# Recognition of an acidic, strand-rich surface by an antibody Fv

An exposed β-sheet poses an awkward chemical problem for a binder. Its face offers a few hydrophobic side chains among many charged ones, and each buried charge needs a partner. The target here was a putative oligoketide cyclase/lipid transport protein from Halieaceae, and the binder was an antibody Fv, with its heavy chain marked H: and its light chain L:. The structures were computed, not measured, and the effect of each sequence change was likewise inferred from how a structure prediction model scored the interface. Whether any of these designs really binds is unknown. Residues are numbered sequentially along each chain as shown, not by an antibody scheme.

Target sequence: MIEINRSALLPYSARQLFDLVSEISAYPDYIPGCTGAKLLGQWERGVEAELTVSALGVKQSFATRNTVIDGQEIRMELLNGPLQHLVGRWLFKPLSDSACKIELNLIFETTGSLKKIAAKQLVERTSTTVVDALIQQAHKLFGRAS

Starting Fv sequence: VH: QVQLTESGPGLVAPSQSLSITCTVSGFSLTSYDIHWVRQPPGKGLEWLVVIWPNDEKSYNSALKSRLSISKDNSKSQVFLKMNSLQTDDTAMYYCARRYYFDYWGQGTTLTVSS VL: DIELTQSPATLSVTPGDSVSLSCRASQSVSFLLHWYQQKSHESPRLLIKYASESMSGIPSRFSGSGSGTDFTLSINSVETEDFGMYFCQQSYSKPFTFGGGTKLEIK

A model of the two together, with the target as the first chain:
Amino acid sequence: MIEINRSALLPYSARQLFDLVSEISAYPDYIPGCTGAKLLGQWERGVEAELTVSALGVKQSFATRNTVIDGQEIRMELLNGPLQHLVGRWLFKPLSDSACKIELNLIFETTGSLKKIAAKQLVERTSTTVVDALIQQAHKLFGRAS
Amino acid sequence: QVQLTESGPGLVAPSQSLSITCTVSGFSLTSYDIHWVRQPPGKGLEWLVVIWPNDEKSYNSALKSRLSISKDNSKSQVFLKMNSLQTDDTAMYYCARRYYFDYWGQGTTLTVSS
Amino acid sequence: DIELTQSPATLSVTPGDSVSLSCRASQSVSFLLHWYQQKSHESPRLLIKYASESMSGIPSRFSGSGSGTDFTLSINSVETEDFGMYFCQQSYSKPFTFGGGTKLEIK
Repeated sequence: MIEINRSALLPYSARQLFDLVSEISAYPDYIPGCTGAKLLGQWERGVEAELTVSALGVKQSFATRNTVIDGQEIRMELLNGPLQHLVGRWLFKPLSDSACKIELNLIFETTGSLKKIAAKQLVERTSTTVVDALIQQAHKLFGRAS
Repeated sequence: QVQLTESGPGLVAPSQSLSITCTVSGFSLTSYDIHWVRQPPGKGLEWLVVIWPNDEKSYNSALKSRLSISKDNSKSQVFLKMNSLQTDDTAMYYCARRYYFDYWGQGTTLTVSS
Repeated sequence: DIELTQSPATLSVTPGDSVSLSCRASQSVSFLLHWYQQKSHESPRLLIKYASESMSGIPSRFSGSGSGTDFTLSINSVETEDFGMYFCQQSYSKPFTFGGGTKLEIK
């Protein structure tokens, strides 16, 4: 298992950050390497979505089922993709009415096949930069220009 | 409606092979992994093997030399074979969906006895 | 292999009592721990996945907590239908393993 854990402290509310992360259709506009986002449908406790990522000339699509605890957590489970496991969660921990700690936990497994090695590299690269992209986007949407 | 159903021989002699089938409905084997789990009488649960949507397989290493798994996506069937059966292979055998086992079959009892 | 140790082995209670069942992993499993109920002569039933996510149709008196190595299944106000075996299971590392179980029985 490969485990990626990232966090950030932001001067924005949990609601603002939750709503930002929940808008998956906007991801190609600001997340490096994300070239597509498609809502596949809704289910009882969230949505199913497909993201397309591209890095180092490799393009892969990941379909996930997202389970939502409104304003608090988004849990993501791989439905289709090049990996045997991919599970993740976003946590939105309020520090105050106007400050929040966001956390991303991703846990996944790859095999030794060449195609899966390339997909592993894509997931690792995308996941290590996604928090930074969200921070920059949050500043653009919710921050004050000087 | 999601369902899984196991079918197997019931009683088998030592040193023979087990063949059991899991028939699924309500979902596609091209989208979901299927696992085999067994429960010996009076004991806990033991994970045996998985077949992934892309036909890759992962085995409990303690049993790998005796297990094989395959599937037929068009028939919605998963096949488990276990060779060289011994009396301590006597157990309830379940198939289950996903690695957190959200749906289980009702199980099929295997008794290994002379 | 990751060993899951459940305690107590048996828990005798009266309906209406609130109880906690423990599962301890021999190494971190992050949040990839799942809880099952198994009644006599039945297949296991998934109650909680990913440490704390209750499955659809599971009574709200069941809840899960924990991360890493220490996990708890809580049952508030036990009902007569809750008696049976409870297992934890990890999906962090192969082979996937189960705890030895906690038997919940009437006092």

The modelled site combined strand residues, among them target Glu3, Arg75, Glu77, Val87, Ile107 and Glu109, with loop residues such as target Met1, Arg45 and Thr111. In the starting complex, H:Arg98 and L:Lys49 formed salt bridges with target Glu77, and L:Lys94 formed one with target Glu109. L:Phe31 and L:Leu32 covered target Val87 and Ile107, while H:Trp52 lay over target Gln84. Each design below was compared with the best one so far, called the parent.

## The outer edges of CDR-L2 and CDR-H2, and the tip of CDR-H3

One design carried the swap L:Ser54 to Leu in CDR-L2. If tested, it should come out about level with the parent, which was retained. L:Ser54 met target Arg45 through a hydrogen bond from its own backbone, and L:Leu54 kept that bond. The side chain itself made no recorded contact, which probably explains why its identity mattered little.

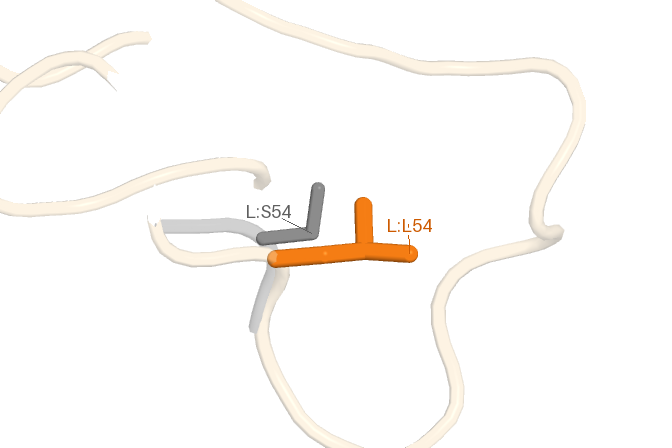
Close-up of L:Ser54 to Leu, with the old side chain in gray and the new one in orange; no target residue is close enough to be drawn. Each close-up shows one of several predicted models, with close polar atoms joined by dashes; some don't hold up in repeat predictions, and the text doesn't count them.

In CDR-H2, the swap H:Asn54 to Trp was predicted to underperform the parent, so it was not kept. H:Asn54 had only grazed target Lys116, and H:Trp54 had an equally slight contact with target Gly81. The likely cost was a large aromatic ring placed where it found no real hydrophobic partner.

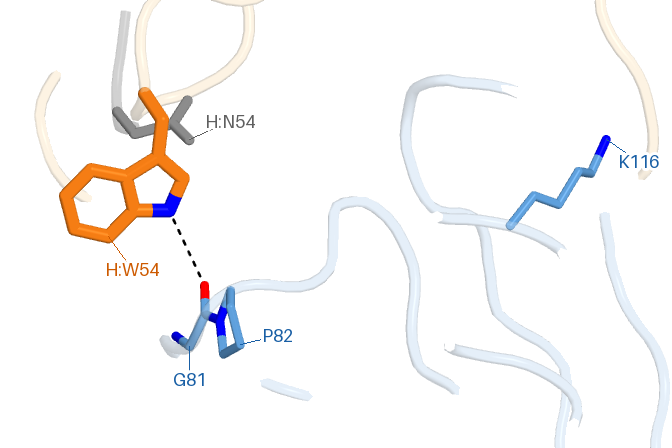
Close-up of H:Asn54 to Trp, with target Gly81, Pro82 and Lys116 drawn.

Two swaps were then made together, H:Trp52 to Tyr in CDR-H2 and H:Tyr100 to Asp in CDR-H3. The pair seemed to enhance predicted affinity, and this design became the new parent. H:Tyr52 still lay against target Gln84. H:Asp100 gave up the hydrogen bond and packing that H:Tyr100 had made with target Glu77, and left two negative charges near each other. Elsewhere, H:Tyr99 gained contact with target Met1 and a hydrogen bond to target Glu109, and H:Glu56 gained one to the backbone of target Gly112. L:Tyr50 lost its packing on target Arg75. The new contacts may account for the gain, but nothing here separates the contributions of the two swaps.

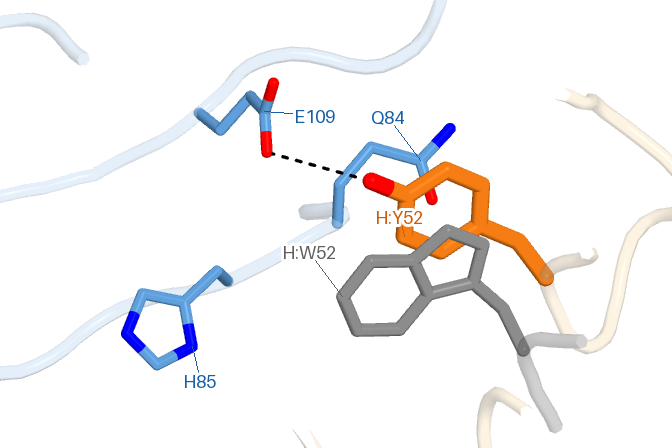
Close-up of H:Trp52 to Tyr, with target Gln84, His85 and Glu109 drawn.

## L:Tyr50 in CDR-L2

In this parent, L:Tyr50 hydrogen-bonded to target Arg75 through its backbone, while its side chain hydrogen-bonded to target Glu77 and rested on target Glu77 and Val87. With L:Tyr50 to Pro, the design should, if tested, come out far behind the parent, which stood. Only the backbone bond to target Arg75 survived. H:Tyr99 also shifted onto target Val87, losing target Met1 and Glu109. Proline is probably too small, and lacks the polar group, to replace tyrosine here.

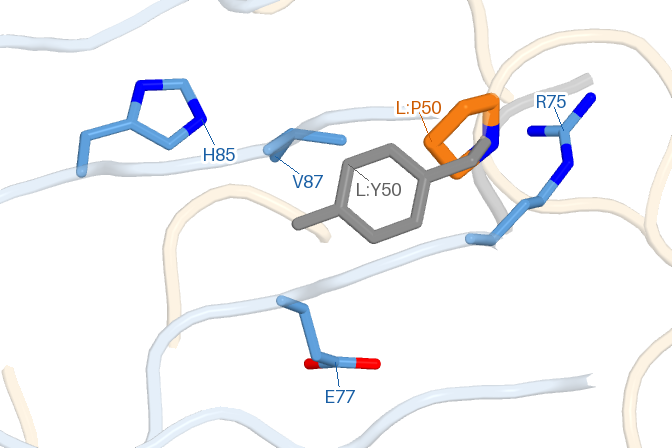
Close-up of L:Tyr50 to Pro, with target Arg75, Glu77, His85 and Val87 drawn.

The swap L:Tyr50 to Asn was also predicted to underperform the parent, which was again retained. As with proline, the backbone bond remained, the side-chain contacts vanished, and H:Tyr99 exchanged target Met1 and Glu109 for target Val87. Asparagine is polar but has no aromatic ring, so the lost packing is a plausible cause.

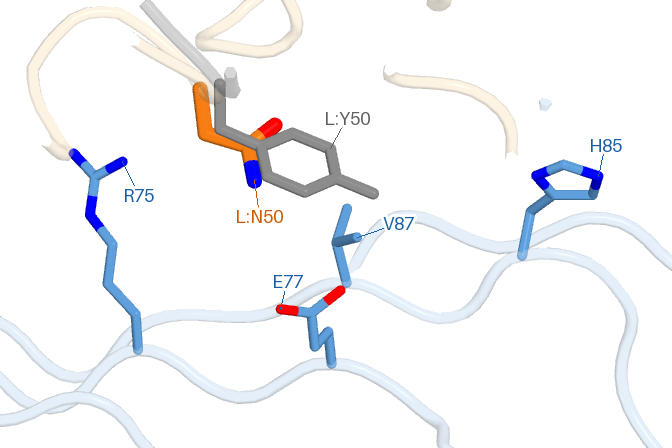
Close-up of L:Tyr50 to Asn, with target Arg75, Glu77, His85 and Val87 drawn.

L:Tyr50 to Phe seemed to diminish predicted affinity, and the parent did not change. L:Phe50 kept the backbone bond and the packing on target Glu77 and Val87, but not the side-chain hydrogen bond to target Glu77. H:Tyr99 now hydrogen-bonded to target Glu77, having left target Met1 and Glu109, and H:Glu56 lost its bond to target Gly112. Since phenylalanine differs from tyrosine only by the missing hydroxyl, loss of that group was presumably what upset the arrangement.

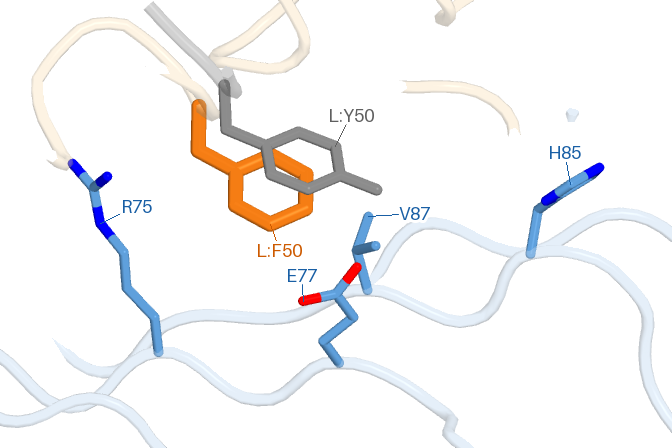
Close-up of L:Tyr50 to Phe, with target Arg75, Glu77, His85 and Val87 drawn.

## CDR-H3, CDR-L1 and CDR-L2 across the strands

With H:Tyr99 to Pro in CDR-H3, the design should come out behind the parent if tested, and it was set aside. H:Tyr99 had touched target Met1 and His85 and hydrogen-bonded to target Glu109; H:Pro99 kept only the contact with target His85. H:Asp33 gained a hydrogen bond to target His85, while H:Glu56 lost its bond to target Gln84. The smaller, nonpolar side chain probably could not span the same contacts.

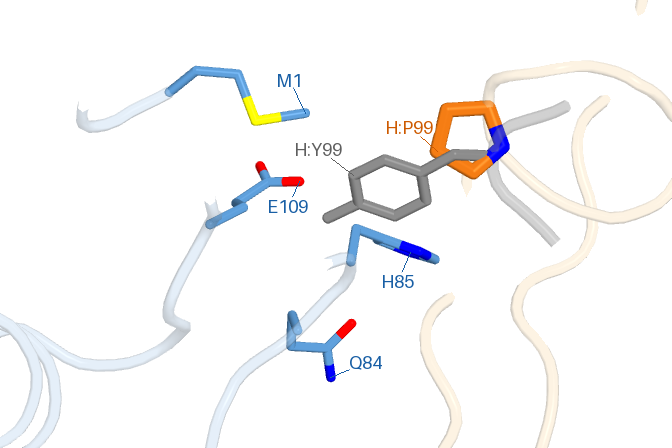
Close-up of H:Tyr99 to Pro, with target Met1, Gln84, His85 and Glu109 drawn.

In CDR-L1, L:Ser30 to Arg was predicted to underperform the parent, which was kept. L:Ser30 had made only marginal contact with target Glu3 and Ile107. L:Arg30 packed against both and formed a salt bridge with target Glu3. On paper these are gains, so the contacts do not explain the result.

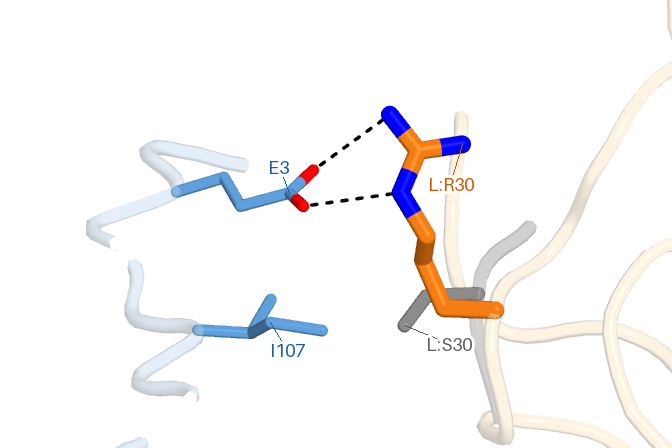
Close-up of L:Ser30 to Arg, with target Glu3 and Ile107 drawn.

L:Tyr50 to Arg seemed to diminish predicted affinity, and the parent stood. L:Arg50 formed a salt bridge with target Glu77 and a hydrogen bond to the backbone of target Met76, but it lost the packing on target Val87 and brought its positive charge close to target Arg75. H:Asp33, H:Tyr52 and L:Ser67 each gained a contact, while H:Tyr99 again lost target Met1 and Glu109. Repulsion from target Arg75 may have offset the new salt bridge.

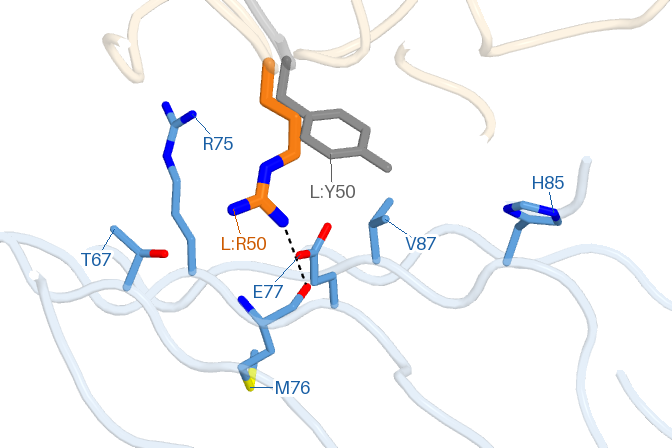
Close-up of L:Tyr50 to Arg, with target Thr67, Arg75, Met76, Glu77, His85 and Val87 drawn.

## The light-chain loops near Glu3, Ile107 and Glu109

Another design combined L:Ser30 to Arg with L:Lys94 to Ala in CDR-L3. If tested, it should come out far behind the parent, which was retained. In the parent, L:Lys94 formed a salt bridge with target Glu109, which alanine cannot make. The model did not settle on a reliable placement for either new residue, so no contacts can be read from it. L:Ser30 to Arg had already scored worse alone, but L:Lys94 to Ala was not isolated, so its share is unknown.

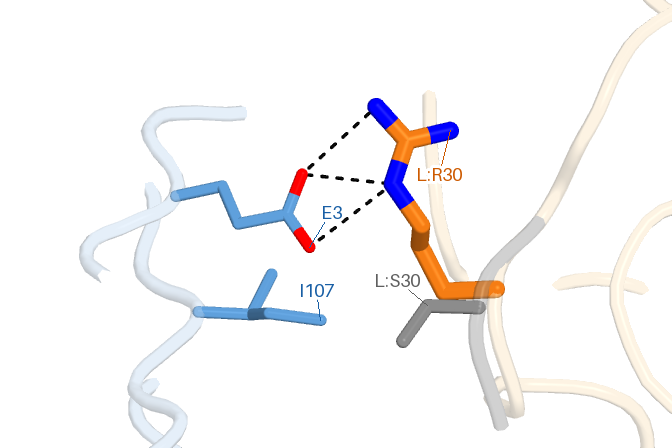
Close-up of L:Ser30 to Arg, from the design that also carried L:Lys94 to Ala, with target Glu3 and Ile107 drawn.

In CDR-L3, L:Tyr92 to Arg was predicted to outperform the parent, and it was carried forward. L:Tyr92 had offered a hydrogen bond to target Glu3. L:Arg92 formed a salt bridge with that residue, hydrogen-bonded to the backbone of target Met1 and lay along target Ile107, although L:Phe31 lost its own contact with target Ile107. The broader set of contacts made by the longer side chain probably helped.

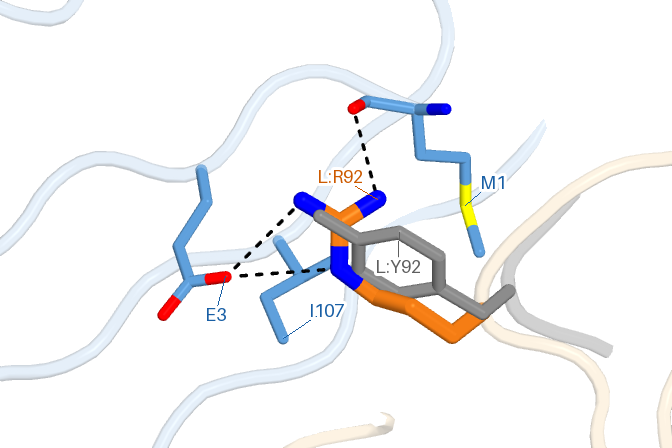
Close-up of L:Tyr92 to Arg, with target Met1, Glu3 and Ile107 drawn.

## Contacts with Glu77 and Met1

H:Arg98 to Met in CDR-H3 seemed to diminish predicted affinity, and the parent remained. H:Arg98 had formed a salt bridge with target Glu77; H:Met98 rested on target His85 instead. H:Asp33 gained a hydrogen bond to target His85 and L:Leu32 a contact with target Met1, while H:Asn54 lost its bond to target Gln84. An uncharged side chain cannot pair with target Glu77, which is the likeliest cause.

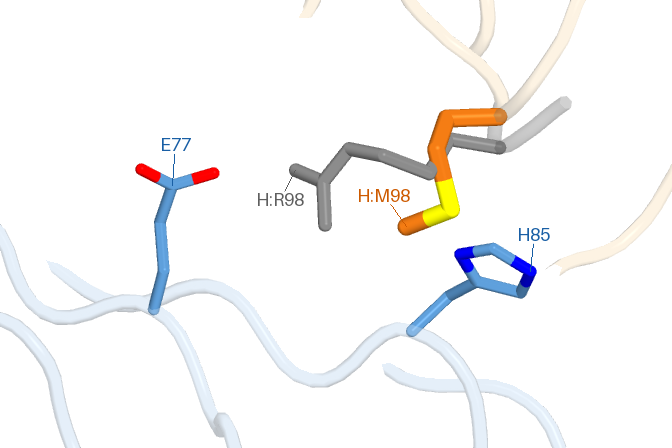
Close-up of H:Arg98 to Met, with target Glu77 and His85 drawn.

L:Tyr50 to Phe was made again, now in the parent carrying L:Arg92. If tested, this design should come out far behind that parent, which was kept. The side-chain hydrogen bond to target Glu77 was again lost and the packing again kept. H:Asn54 and H:Glu56 also lost their bonds to target Gln84, and H:Tyr99 its bond to target Glu109. H:Tyr52, L:Phe31 and the backbone of L:Arg92 picked up contacts with target Glu109, Ile107 and Met1 respectively. The missing hydroxyl was again the only direct change, so it presumably set off the wider losses.

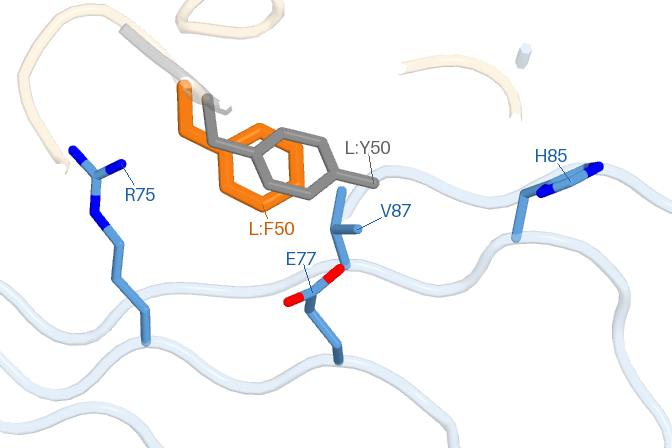
Close-up of L:Tyr50 to Phe in the parent carrying L:Arg92, with target Arg75, Glu77, His85 and Val87 drawn.

L:Arg92 to Ile was predicted to match the parent approximately, and the parent was retained. L:Ile92 lost the salt bridge with target Glu3 but stayed on target Ile107, and bonded backbone to backbone with target Met1. L:Phe31 also regained target Ile107. Hydrophobic contact with target Ile107 probably made up for the lost charge pair.

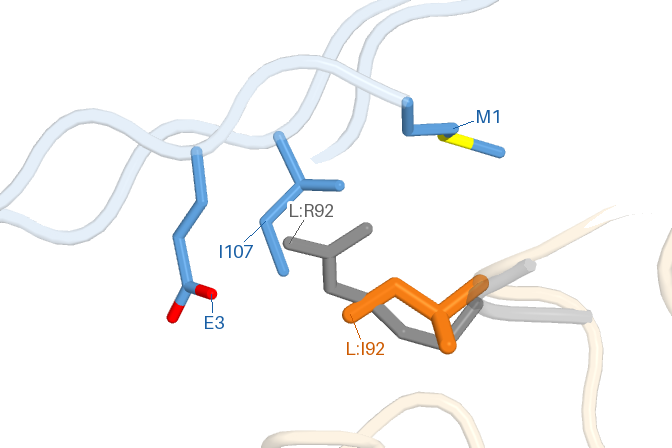
Close-up of L:Arg92 to Ile, with target Met1, Glu3 and Ile107 drawn.

## The heavy-chain loops facing Glu77 and Gln84

H:Arg98 to Lys seemed to enhance predicted affinity, and this design became the new parent. H:Lys98 kept the salt bridge with target Glu77. L:Glu53 gained a hydrogen bond to target Thr67, but L:Tyr50 lost its bond to target Glu77. Keeping the positive charge fits the result, though the contacts do not clearly show why lysine should surpass arginine.

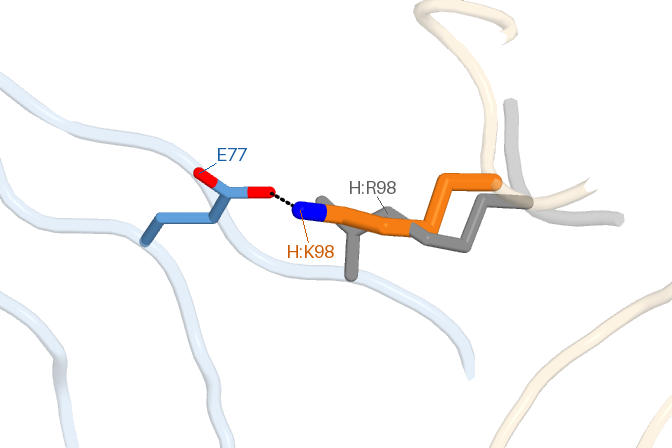
Close-up of H:Arg98 to Lys, with target Glu77 drawn.

With H:Asn54 to Asp, the design should come out about level with the parent if tested, and the parent stood. H:Asn54 had hydrogen-bonded to target Gln84; H:Asp54 formed a salt bridge with target Lys116 instead. H:Glu56 and L:Arg92 lost their bonds to the backbones of target Gly112 and Met1. One polar contact seems to have been traded for another, with small losses elsewhere.

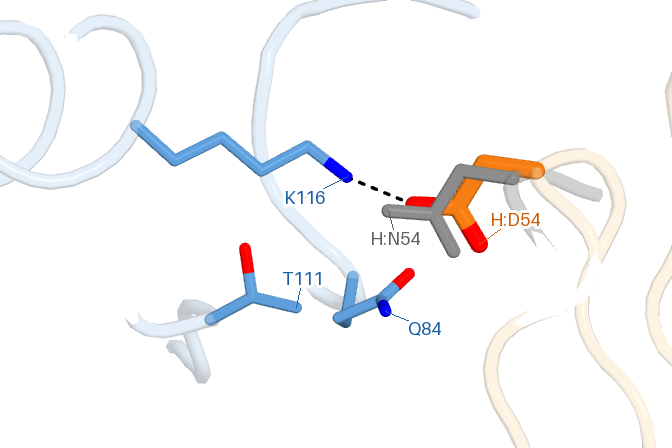
Close-up of H:Asn54 to Asp, with target Gln84, Thr111 and Lys116 drawn.

The best design overall was therefore the one carrying H:Trp52 to Tyr, H:Tyr100 to Asp, L:Tyr92 to Arg and H:Arg98 to Lys. It was predicted to be far better than the starting Fv.

Final Fv sequence: VH: QVQLTESGPGLVAPSQSLSITCTVSGFSLTSYDIHWVRQPPGKGLEWLVVIYPNDEKSYNSALKSRLSISKDNSKSQVFLKMNSLQTDDTAMYYCARKYDFDYWGQGTTLTVSS VL: DIELTQSPATLSVTPGDSVSLSCRASQSVSFLLHWYQQKSHESPRLLIKYASESMSGIPSRFSGSGSGTDFTLSINSVETEDFGMYFCQQSRSKPFTFGGGTKLEIK

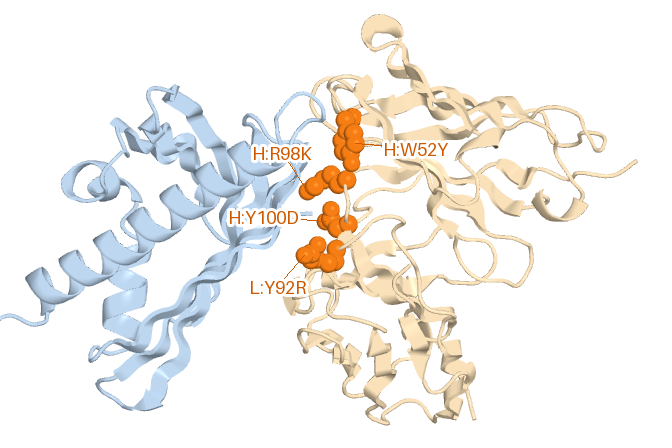
The whole final complex, with the target in pale blue, the binder in pale orange and the side chains that differ from the start shown as orange spheres.

## What this target wants from a binder

The predictions favor a positive charge at H:98 to pair with target Glu77: lysine ranked above arginine, and methionine fell behind. They favor tyrosine at L:50, where proline, asparagine, phenylalanine and arginine all ranked lower. Both its ring and its hydroxyl appear to matter, yet the final model lacks its hydrogen bond to target Glu77, so that bond cannot be the whole explanation. At H:99, tyrosine reached target Met1, His85 and Glu109, and proline was a poor substitute.

At L:92, a side chain that lies along target Ile107 and stays near target Met1 was favored. Arginine and isoleucine ranked about equally, so a charge there appears optional. Position H:54 accepted small polar residues, either asparagine or aspartate, but not tryptophan. L:54 tolerated leucine, since its contact came from the backbone.

Some lessons remain tentative. Tyrosine at H:52 and aspartate at H:100 were favored only as a pair. L:Lys94 pairs with target Glu109 and seems worth keeping, but its removal was never examined alone. The predictions advise against arginine at L:30, even with a salt bridge in view, and against bulky aromatic groups without a partner. A new charge pair, they suggest, should be weighed against the contacts it displaces.